The target was P53 and DNA damage-regulated protein 1 from Chlamydomonadales, possibly a single domain of it: MGTTMLKLQDALSETERLGERFLDVRAQMVALDKQRQENREALTAVRKQQDDKVWLQRGSTGLWKLPKQRAIEHLEQDQKHIDQQLDELTRELKKLTALLADKGAGPAVGPGMLNAMLHLRDTEAERDSDDEDD

The starting design was an 86-residue minibinder: MKPIDPKDLEGLSDEELERRLREATAEAKAAVAASPAYAEEAEDAEGVLPFKNLPGRIIVLNDPEPDENGVPSPALVREFLRLLRR

Co-folded model of the target and the binder:
Amino acid sequence: MGTTMLKLQDALSETERLGERFLDVRAQMVALDKQRQENREALTAVRKQQDDKVWLQRGSTGLWKLPKQRAIEHLEQDQKHIDQQLDELTRELKKLTALLADKGAGPAVGPGMLNAMLHLRDTEAERDSDDEDD
Amino acid sequence: MKPIDPKDLEGLSDEELERRLREATAEAKAAVAASPAYAEEAEDAEGVLPFKNLPGRIIVLNDPEPDENGVPSPALVREFLRLLRR
């Protein structure tokens, strides 16, 4: 019983889930970009050291005294890993953006009827022929 | 290997800090030598100070006055603590 009501509830829940995932992906990307910037600063600092050894803190394991070249290798490896993660998250964010746009273009019930009565806020699709060049 | 809480080092005199650092360095070296999990990560490392409750920041330090036994100086640790609070 309530098959139509269950479909509406499922559509609203899915939109909310996608929105929550979108925000989570964006937050992860911001954090990774910050770490990438910190790694660039660390590489600059290591390369400026006069001694052939440096103390490096990364992650939660503590301070490690490493040869300068080893510290550089660790930081450069981290940079490559971060870049790969950012590329993956960028692709996911583009997919989420497209999925959310599809759901925002129409309500779960019927796109034209209810939206025409209420929607002057975001979707707008009110201009001639221009709807998808945006 | 017993990780150090950075807060426990705040306020220590130079003498007490030096004692704690010597003890922690010795324990870390023994733990690295005894553990296969740390041996790979510790390759080429000349010293380890295990800390806990660290933020995920990357910090680079130089120790201009290391102990002849490779024990980090109180000055290095005080600079580390200062940078953690930034």
């Amino acid at each position: 019983m309530g098959t139509t009501m269950l479909k509406l509830q499922d559509a609203l829940s899915e939109t909310e889930r996608l929105g929550e995932r979108f925000l989570d992906v964006r937050a992860q990307m911001v954090a990774l970009d910050k770490q990438r910037q910190e790694n660039r600063e660390a590489l600059t600092a290591v390369r400026k050291q006069q001694d052939d050894k440096v103390w490096l803190q990364r992650g939660s394991t503590g301070l490690w005294k490493l040869p300068k070249q080893r510290a550089i290798e660790h930081l450069e490896q981290d940079q490559k890993h971060i870049d790969q993660q950012l590329d993956e998250l960028t692709r996911e964010l583009k997919k989420l953006t497209a999925l959310l746009a599809d759901k925002g273009a129409g309500p779960a019930v019927g796109p034209g009827m209810l939206n025409a009565m209420l929607h002057l806020r975001d979707t707008e699709a009110e201009r001639d022929s221009d709807d998808e060049d945006d | 290997m017993k990780p150090i809480d950075p807060k426990d080092l705040e306020g220590l005199s130079d003498e007490e800090l030096e004692r704690r650092l010597r003890e922690a360095t010795a324990e870390a070296k023994a733990a690295v030598a005894a553990s296969p999990a740390y041996a790979e990560e510790a390759e080429d490392a000349e010293g380890v100070l295990p800390f806990k409750n660290l933020p995920g920041r990357i910090i680079v330090l130089n120790d201009p006055e290391p102990d002849e036994n490779g024990v980090p100086s109180p000055a290095l640790v005080r600079e580390f603590l200062r940078l953690l609070r930034r």

The site centred on target strands bearing Trp55, Gln57, Leu63 and Trp64, beside a helical surface around Ala42. The binder paired a strand around Gly47 and another around Val60 with the target's backbone, while its second helix lay against target Trp64 and Arg70.

All structures and outcomes here were computed, and none was checked by experiment. Each trial swapped binder residues in the best design so far, called the reference. Residues below belong to the binder unless identified as the target's.

## Trial 1: Glu46→Lys/Val48→Leu/Arg57→Glu

Glu46 formed a salt bridge with target Lys53 and paired backbones with target Lys65. Val48 touched target Trp64, and Arg57 made a backbone hydrogen bond to target Gln57. Predicted affinity fell sharply, and no reliable binding pose emerged. Placing lysine beside the target's lysines probably caused repulsion, though the other swaps may have contributed.

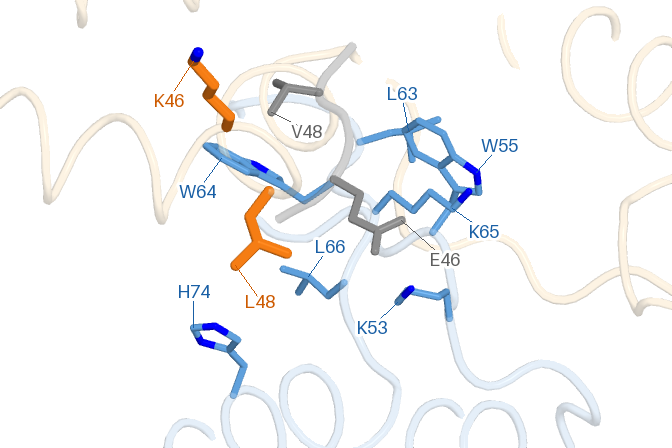
Val48→Leu and Glu46→Lys overlaid on the reference pose near target Lys53, Trp64 and Lys65, with old side chains gray, new ones orange and target residues blue. Only one of the repeated predictions is pictured each time, with dashes for its possible hydrogen bonds; some don't hold up in repeat predictions, and the text doesn't count them.

## Trial 2: Phe51→Pro

Phe51, in a loop, rested against target Gly62 and Leu63. Proline was expected to hurt badly, and the binder could no longer be placed with confidence. Losing both the aromatic ring and the backbone NH may have undermined this edge of the interface.

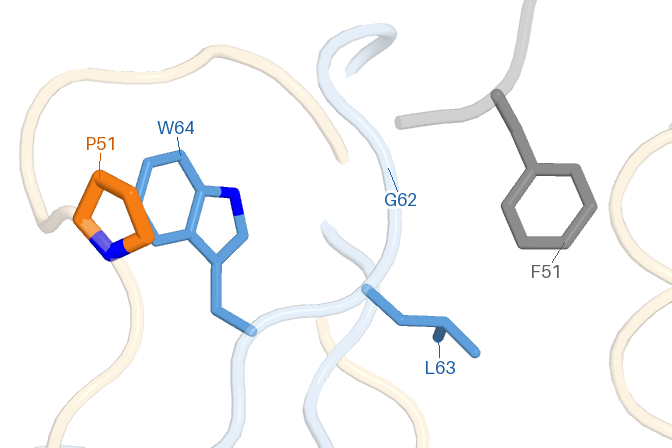
Phe51→Pro overlaid on the reference pose beside target Gly62, Leu63 and Trp64.

## Trial 3: Glu41→Phe

Glu41, on the second helix, leaned against target Trp64. The swap was predicted to boost binding, and this design became the reference. Phenylalanine reached target Arg58, Leu66 and His74 as well, while Val32 and Tyr38 also settled onto target Trp64. An aromatic ring probably filled this partly hydrophobic patch better than a carboxylate.

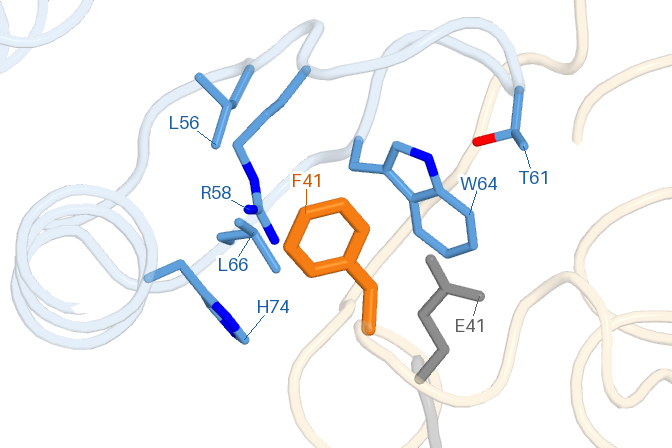
Glu41→Phe among target Arg58, Trp64, Leu66 and His74.

## Trial 4: Glu40→Lys/Leu61→Met/Val71→Ile

Glu40 made a salt bridge with target Arg58, Leu61 paired backbones with target Trp55 and touched target Leu63, and Val71 grazed target Trp55. The variant was expected to be a much weaker binder. Lys40 lost the bridge, Met61 kept only the backbone pairing, and Ile71 made no lasting contact. Charge reversal near an arginine was a plausible cause, but was never tested alone.

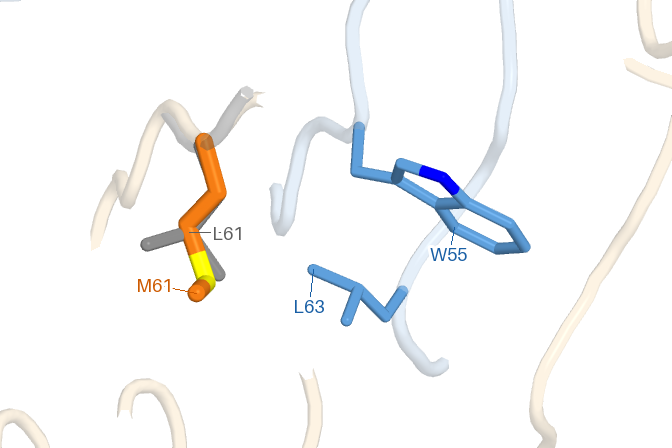
Leu61→Met beside target Trp55 and Leu63.

## Trial 5: Asn62→Gln

The loop residue Asn62 touched target Gln49 and hydrogen-bonded to target Asp51. Predicted affinity hardly moved, so the reference stayed. Glutamine touched the same residues without the hydrogen bond, suggesting that this bond contributed little.

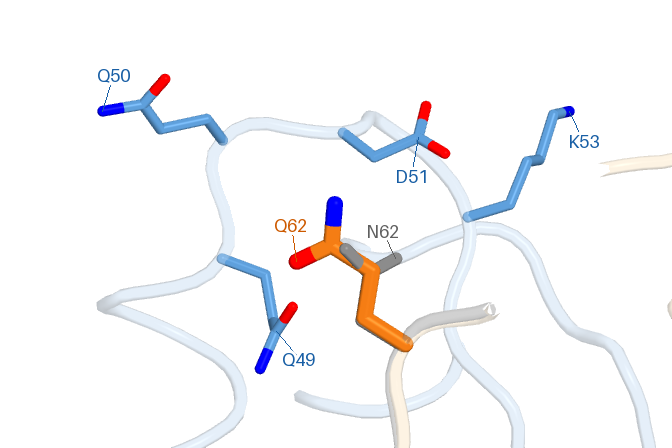
Asn62→Gln near target Gln49 and Asp51.

## Trial 6: Ile59→Lys

Ile59, in the second strand, paired backbones with target Gln57. Lysine was predicted to diminish binding. It kept the pairing and added packing against that glutamine, while Asn62 lost its packing against target Asp51. Isoleucine's branched side chain favors strand geometry and may have supported this segment better.

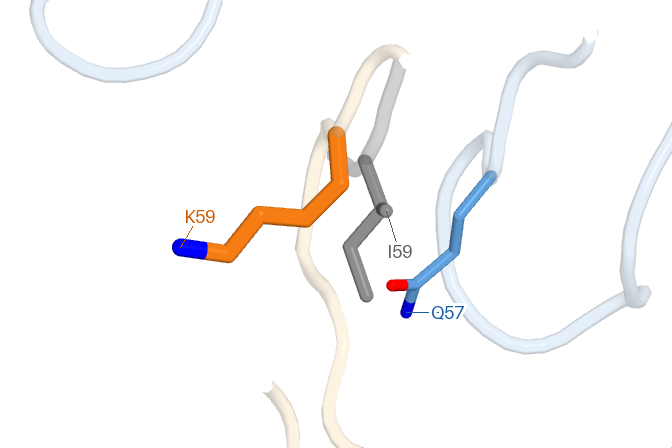
Ile59→Lys next to target Gln57.

## Trial 7: Ile58→Pro

Just before that strand, Ile58 lay against target Glu38, Asn39 and Ala42. Predicted affinity rose, and the swap was carried forward. Pro58 touched target Glu38, Ala42 and Leu75, while Pro55 gained a backbone hydrogen bond to target Ser60 and Arg57 reached target Glu38. Proline's restricted backbone may have held the loop in a shape suited to the site.

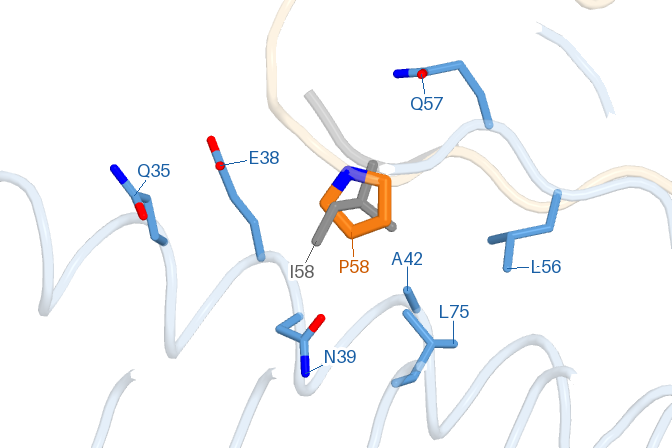
Ile58→Pro facing target Glu38, Asn39, Ala42 and Leu75.

## Trial 8: Pro50→Leu/Asn62→Gln/Glu68→Pro

Pro50 brushed target Thr61 and Gly62, Asn62 now only skimmed target Gln49, Asp51 and Lys53, and Glu68 had no regular partner. Together the swaps were expected to hurt considerably. None of the new side chains made firm contact. Phe41 lost target His74, and Pro55 lost its backbone hydrogen bonds to the target, hinting at an indirect disturbance.

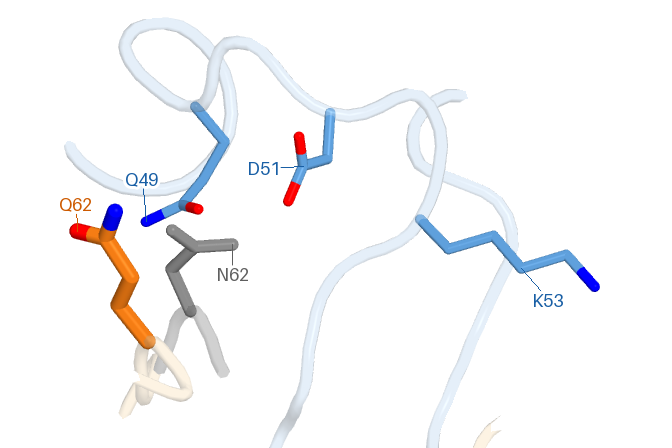
Asn62→Gln with target Gln49, Asp51 and Lys53.

## Trial 9: Pro50→Leu

Here Pro50, the first-strand residue lightly touching target Thr61 and Gly62, was changed alone. Predicted affinity fell steeply. Leucine found no stable contact and the binder shifted, making new contacts elsewhere but pulling Phe41 off target Trp64 and His74. In this sequence background, proline may have helped to position the strand.

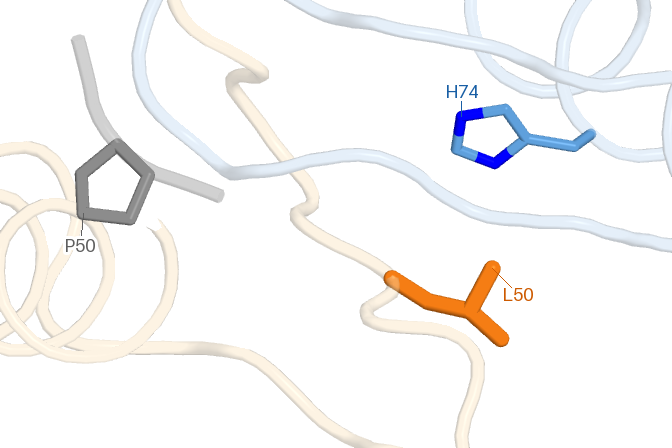
Pro50→Leu with target His74, the old binder overlaid on the new pose.

## Trial 10: Ser35→Asp/Pro50→Leu/Asn62→Gln

Ser35 sat in a loop without a consistent target contact, while Pro50 and Asn62 made only glancing ones. This combination was predicted to leave binding about unchanged and was not kept. Asp35 stayed unengaged, Leu50 grazed target Thr61, Gly62 and Trp64, and Gln62 hydrogen-bonded to target Asp51, although Phe51 lost its packing. The cost of Leu50 apparently depended on context, for reasons the contacts left unclear.

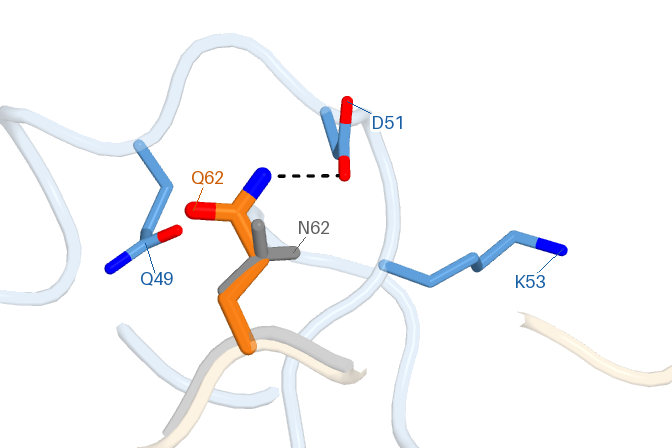
Asn62→Gln beside target Gln49, Asp51 and Lys53.

## Trial 11: Asp63→Gly

Asp63, in the loop after the second strand, scarcely reached target Trp55. Glycine was predicted to diminish binding greatly. Glu65 gained a salt bridge with target Lys65, but Glu46 lost its packing on that lysine, Phe41 left target His74, and Pro55 lost its bond to target Ser60. Glycine's flexibility may have unsettled the interface well beyond this loop.

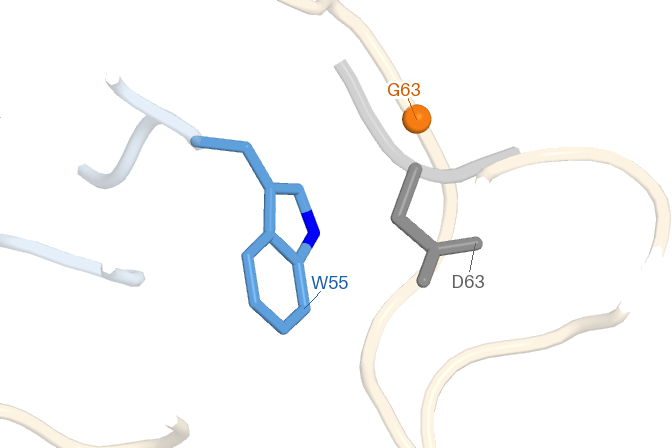
Asp63→Gly near target Trp55.

## Trial 12: Pro50→Leu/Pro55→Asp/Phe80→Tyr

Pro50 skimmed target Thr61 and Gly62, Pro55 made backbone hydrogen bonds to target Gln57 and Ser60, and Phe80, on the third helix, touched target Gln57 and Leu63. The result was expected to be a stronger binder, and all three swaps entered the reference.

Tyr80 kept the ring's packing and added a hydrogen bond to target Gln57, while Leu50 and Asp55 touched the target only lightly. Tyrosine plausibly suited a spot where a polar amide adjoins a leucine, but its contribution was not isolated.

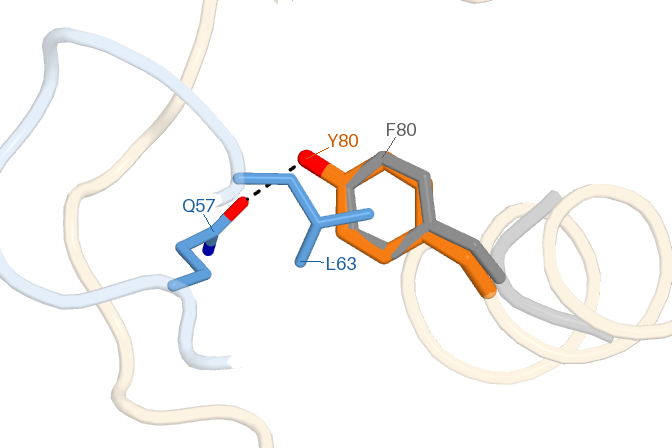
Phe80→Tyr against target Gln57 and Leu63.

## Trial 13: Tyr38→Leu/Glu43→Pro/Val60→Gly

Tyr38 contacted target Thr61 and Trp64, Glu43 had no persistent target partner, and Val60 nestled against target Ala42, Ala45 and Val46. Predicted affinity plunged, leaving no trustworthy pose. Each swap carried a possible cost: leucine removed an aromatic ring, proline could break the second helix, and glycine stripped a hydrophobic side chain from the strand.

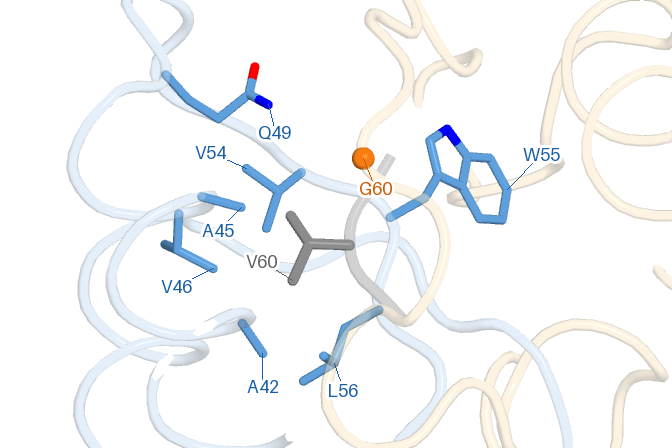
Val60→Gly overlaid on the reference pose near target Ala42, Ala45 and Val46.

## Trial 14: Gly47→Pro

Gly47, in the first strand, hydrogen-bonded to the backbone of target Lys65. The swap was expected to hurt. Proline touched target Trp64 but lost that bond, Val48 now paired with target Leu63, and Glu46 lost its packing on the target's lysines. With no backbone NH to donate, proline probably forced the strand pairing to rearrange.

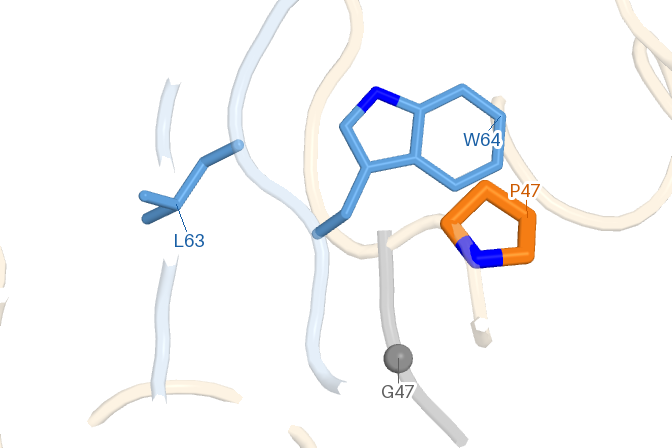
Gly47→Pro by target Leu63 and Trp64, the old binder overlaid on the new pose.

## Trial 15: Asp44→Glu

Asp44, on the second helix, formed a salt bridge with target Arg70. Lengthening it was expected neither to help nor to hurt appreciably, and the reference stood. Glutamate kept the bridge, touched target Leu66 and hydrogen-bonded to target His74. The shared negative charge may have mattered more than the extra reach.

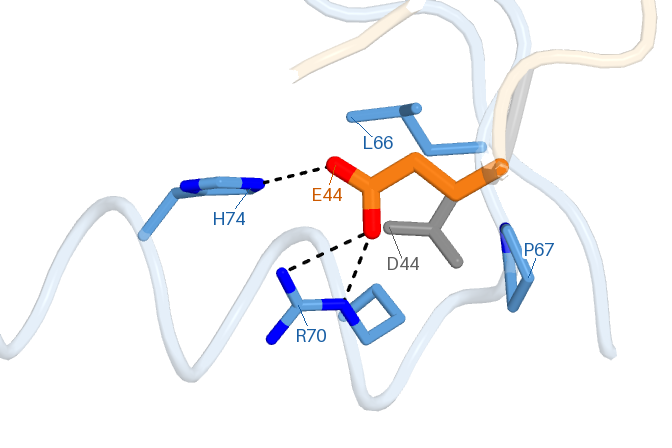
Asp44→Glu near target Leu66, Arg70 and His74.

## Trial 16: Leu61→Ile

Leu61 paired backbones with target Trp55 and rested its side chain on target Leu63. Predicted affinity stayed roughly level, so leucine remained. Isoleucine preserved the pairing and moved its packing to target Trp55, apparently an even trade of hydrophobic contacts.

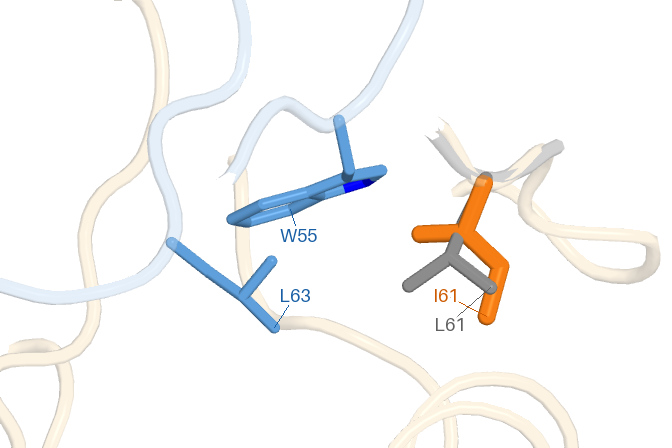
Leu61→Ile with target Trp55 and Leu63.

## The resulting design

The best design came from trial 12 and was expected to be a far stronger binder than the start, with a confidently modelled interface. It carried Glu41→Phe/Pro50→Leu/Pro55→Asp/Ile58→Pro/Phe80→Tyr.

Its sequence was: MKPIDPKDLEGLSDEELERRLREATAEAKAAVAASPAYAEFAEDAEGVLLFKNLDGRPIVLNDPEPDENGVPSPALVREYLRLLRR

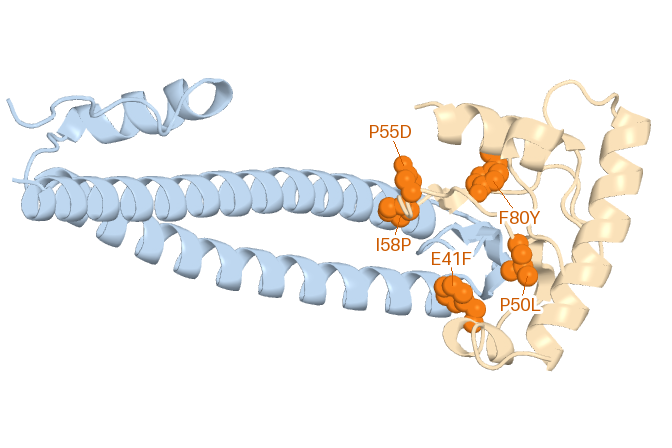
The whole final complex, with the target pale blue, the binder pale orange and side chains that differ from the start as orange spheres.

## What this target wants

The predictions favored a binder built on backbone pairing, with Glu46, Gly47 and Leu49 along target Lys65 and Leu63, and Ile59 and Leu61 along target Gln57 and Trp55. On that frame, the clearest gains came from an aromatic ring at binder position 41, against target Trp64, and proline at 58, against the target helix. Tyrosine at 80 was favored as part of a combination.

The better models also kept hydrophobic side chains at binder positions 59 to 61, with leucine or isoleucine serving at 61, and aromatic rings at 38 and 51. Acidic residues at 40, 44 and 46 faced target Arg58, Arg70 and Lys53 respectively, and either acid served at 44.

The predictions disfavored proline at binder positions 47 and 51, lysine at 59 and glycine at 63, along with combinations that reversed interface charges or removed the Val60 side chain. Leucine at 50 was costly alone and tolerated only alongside certain other swaps, so even positions with little target contact deserved care.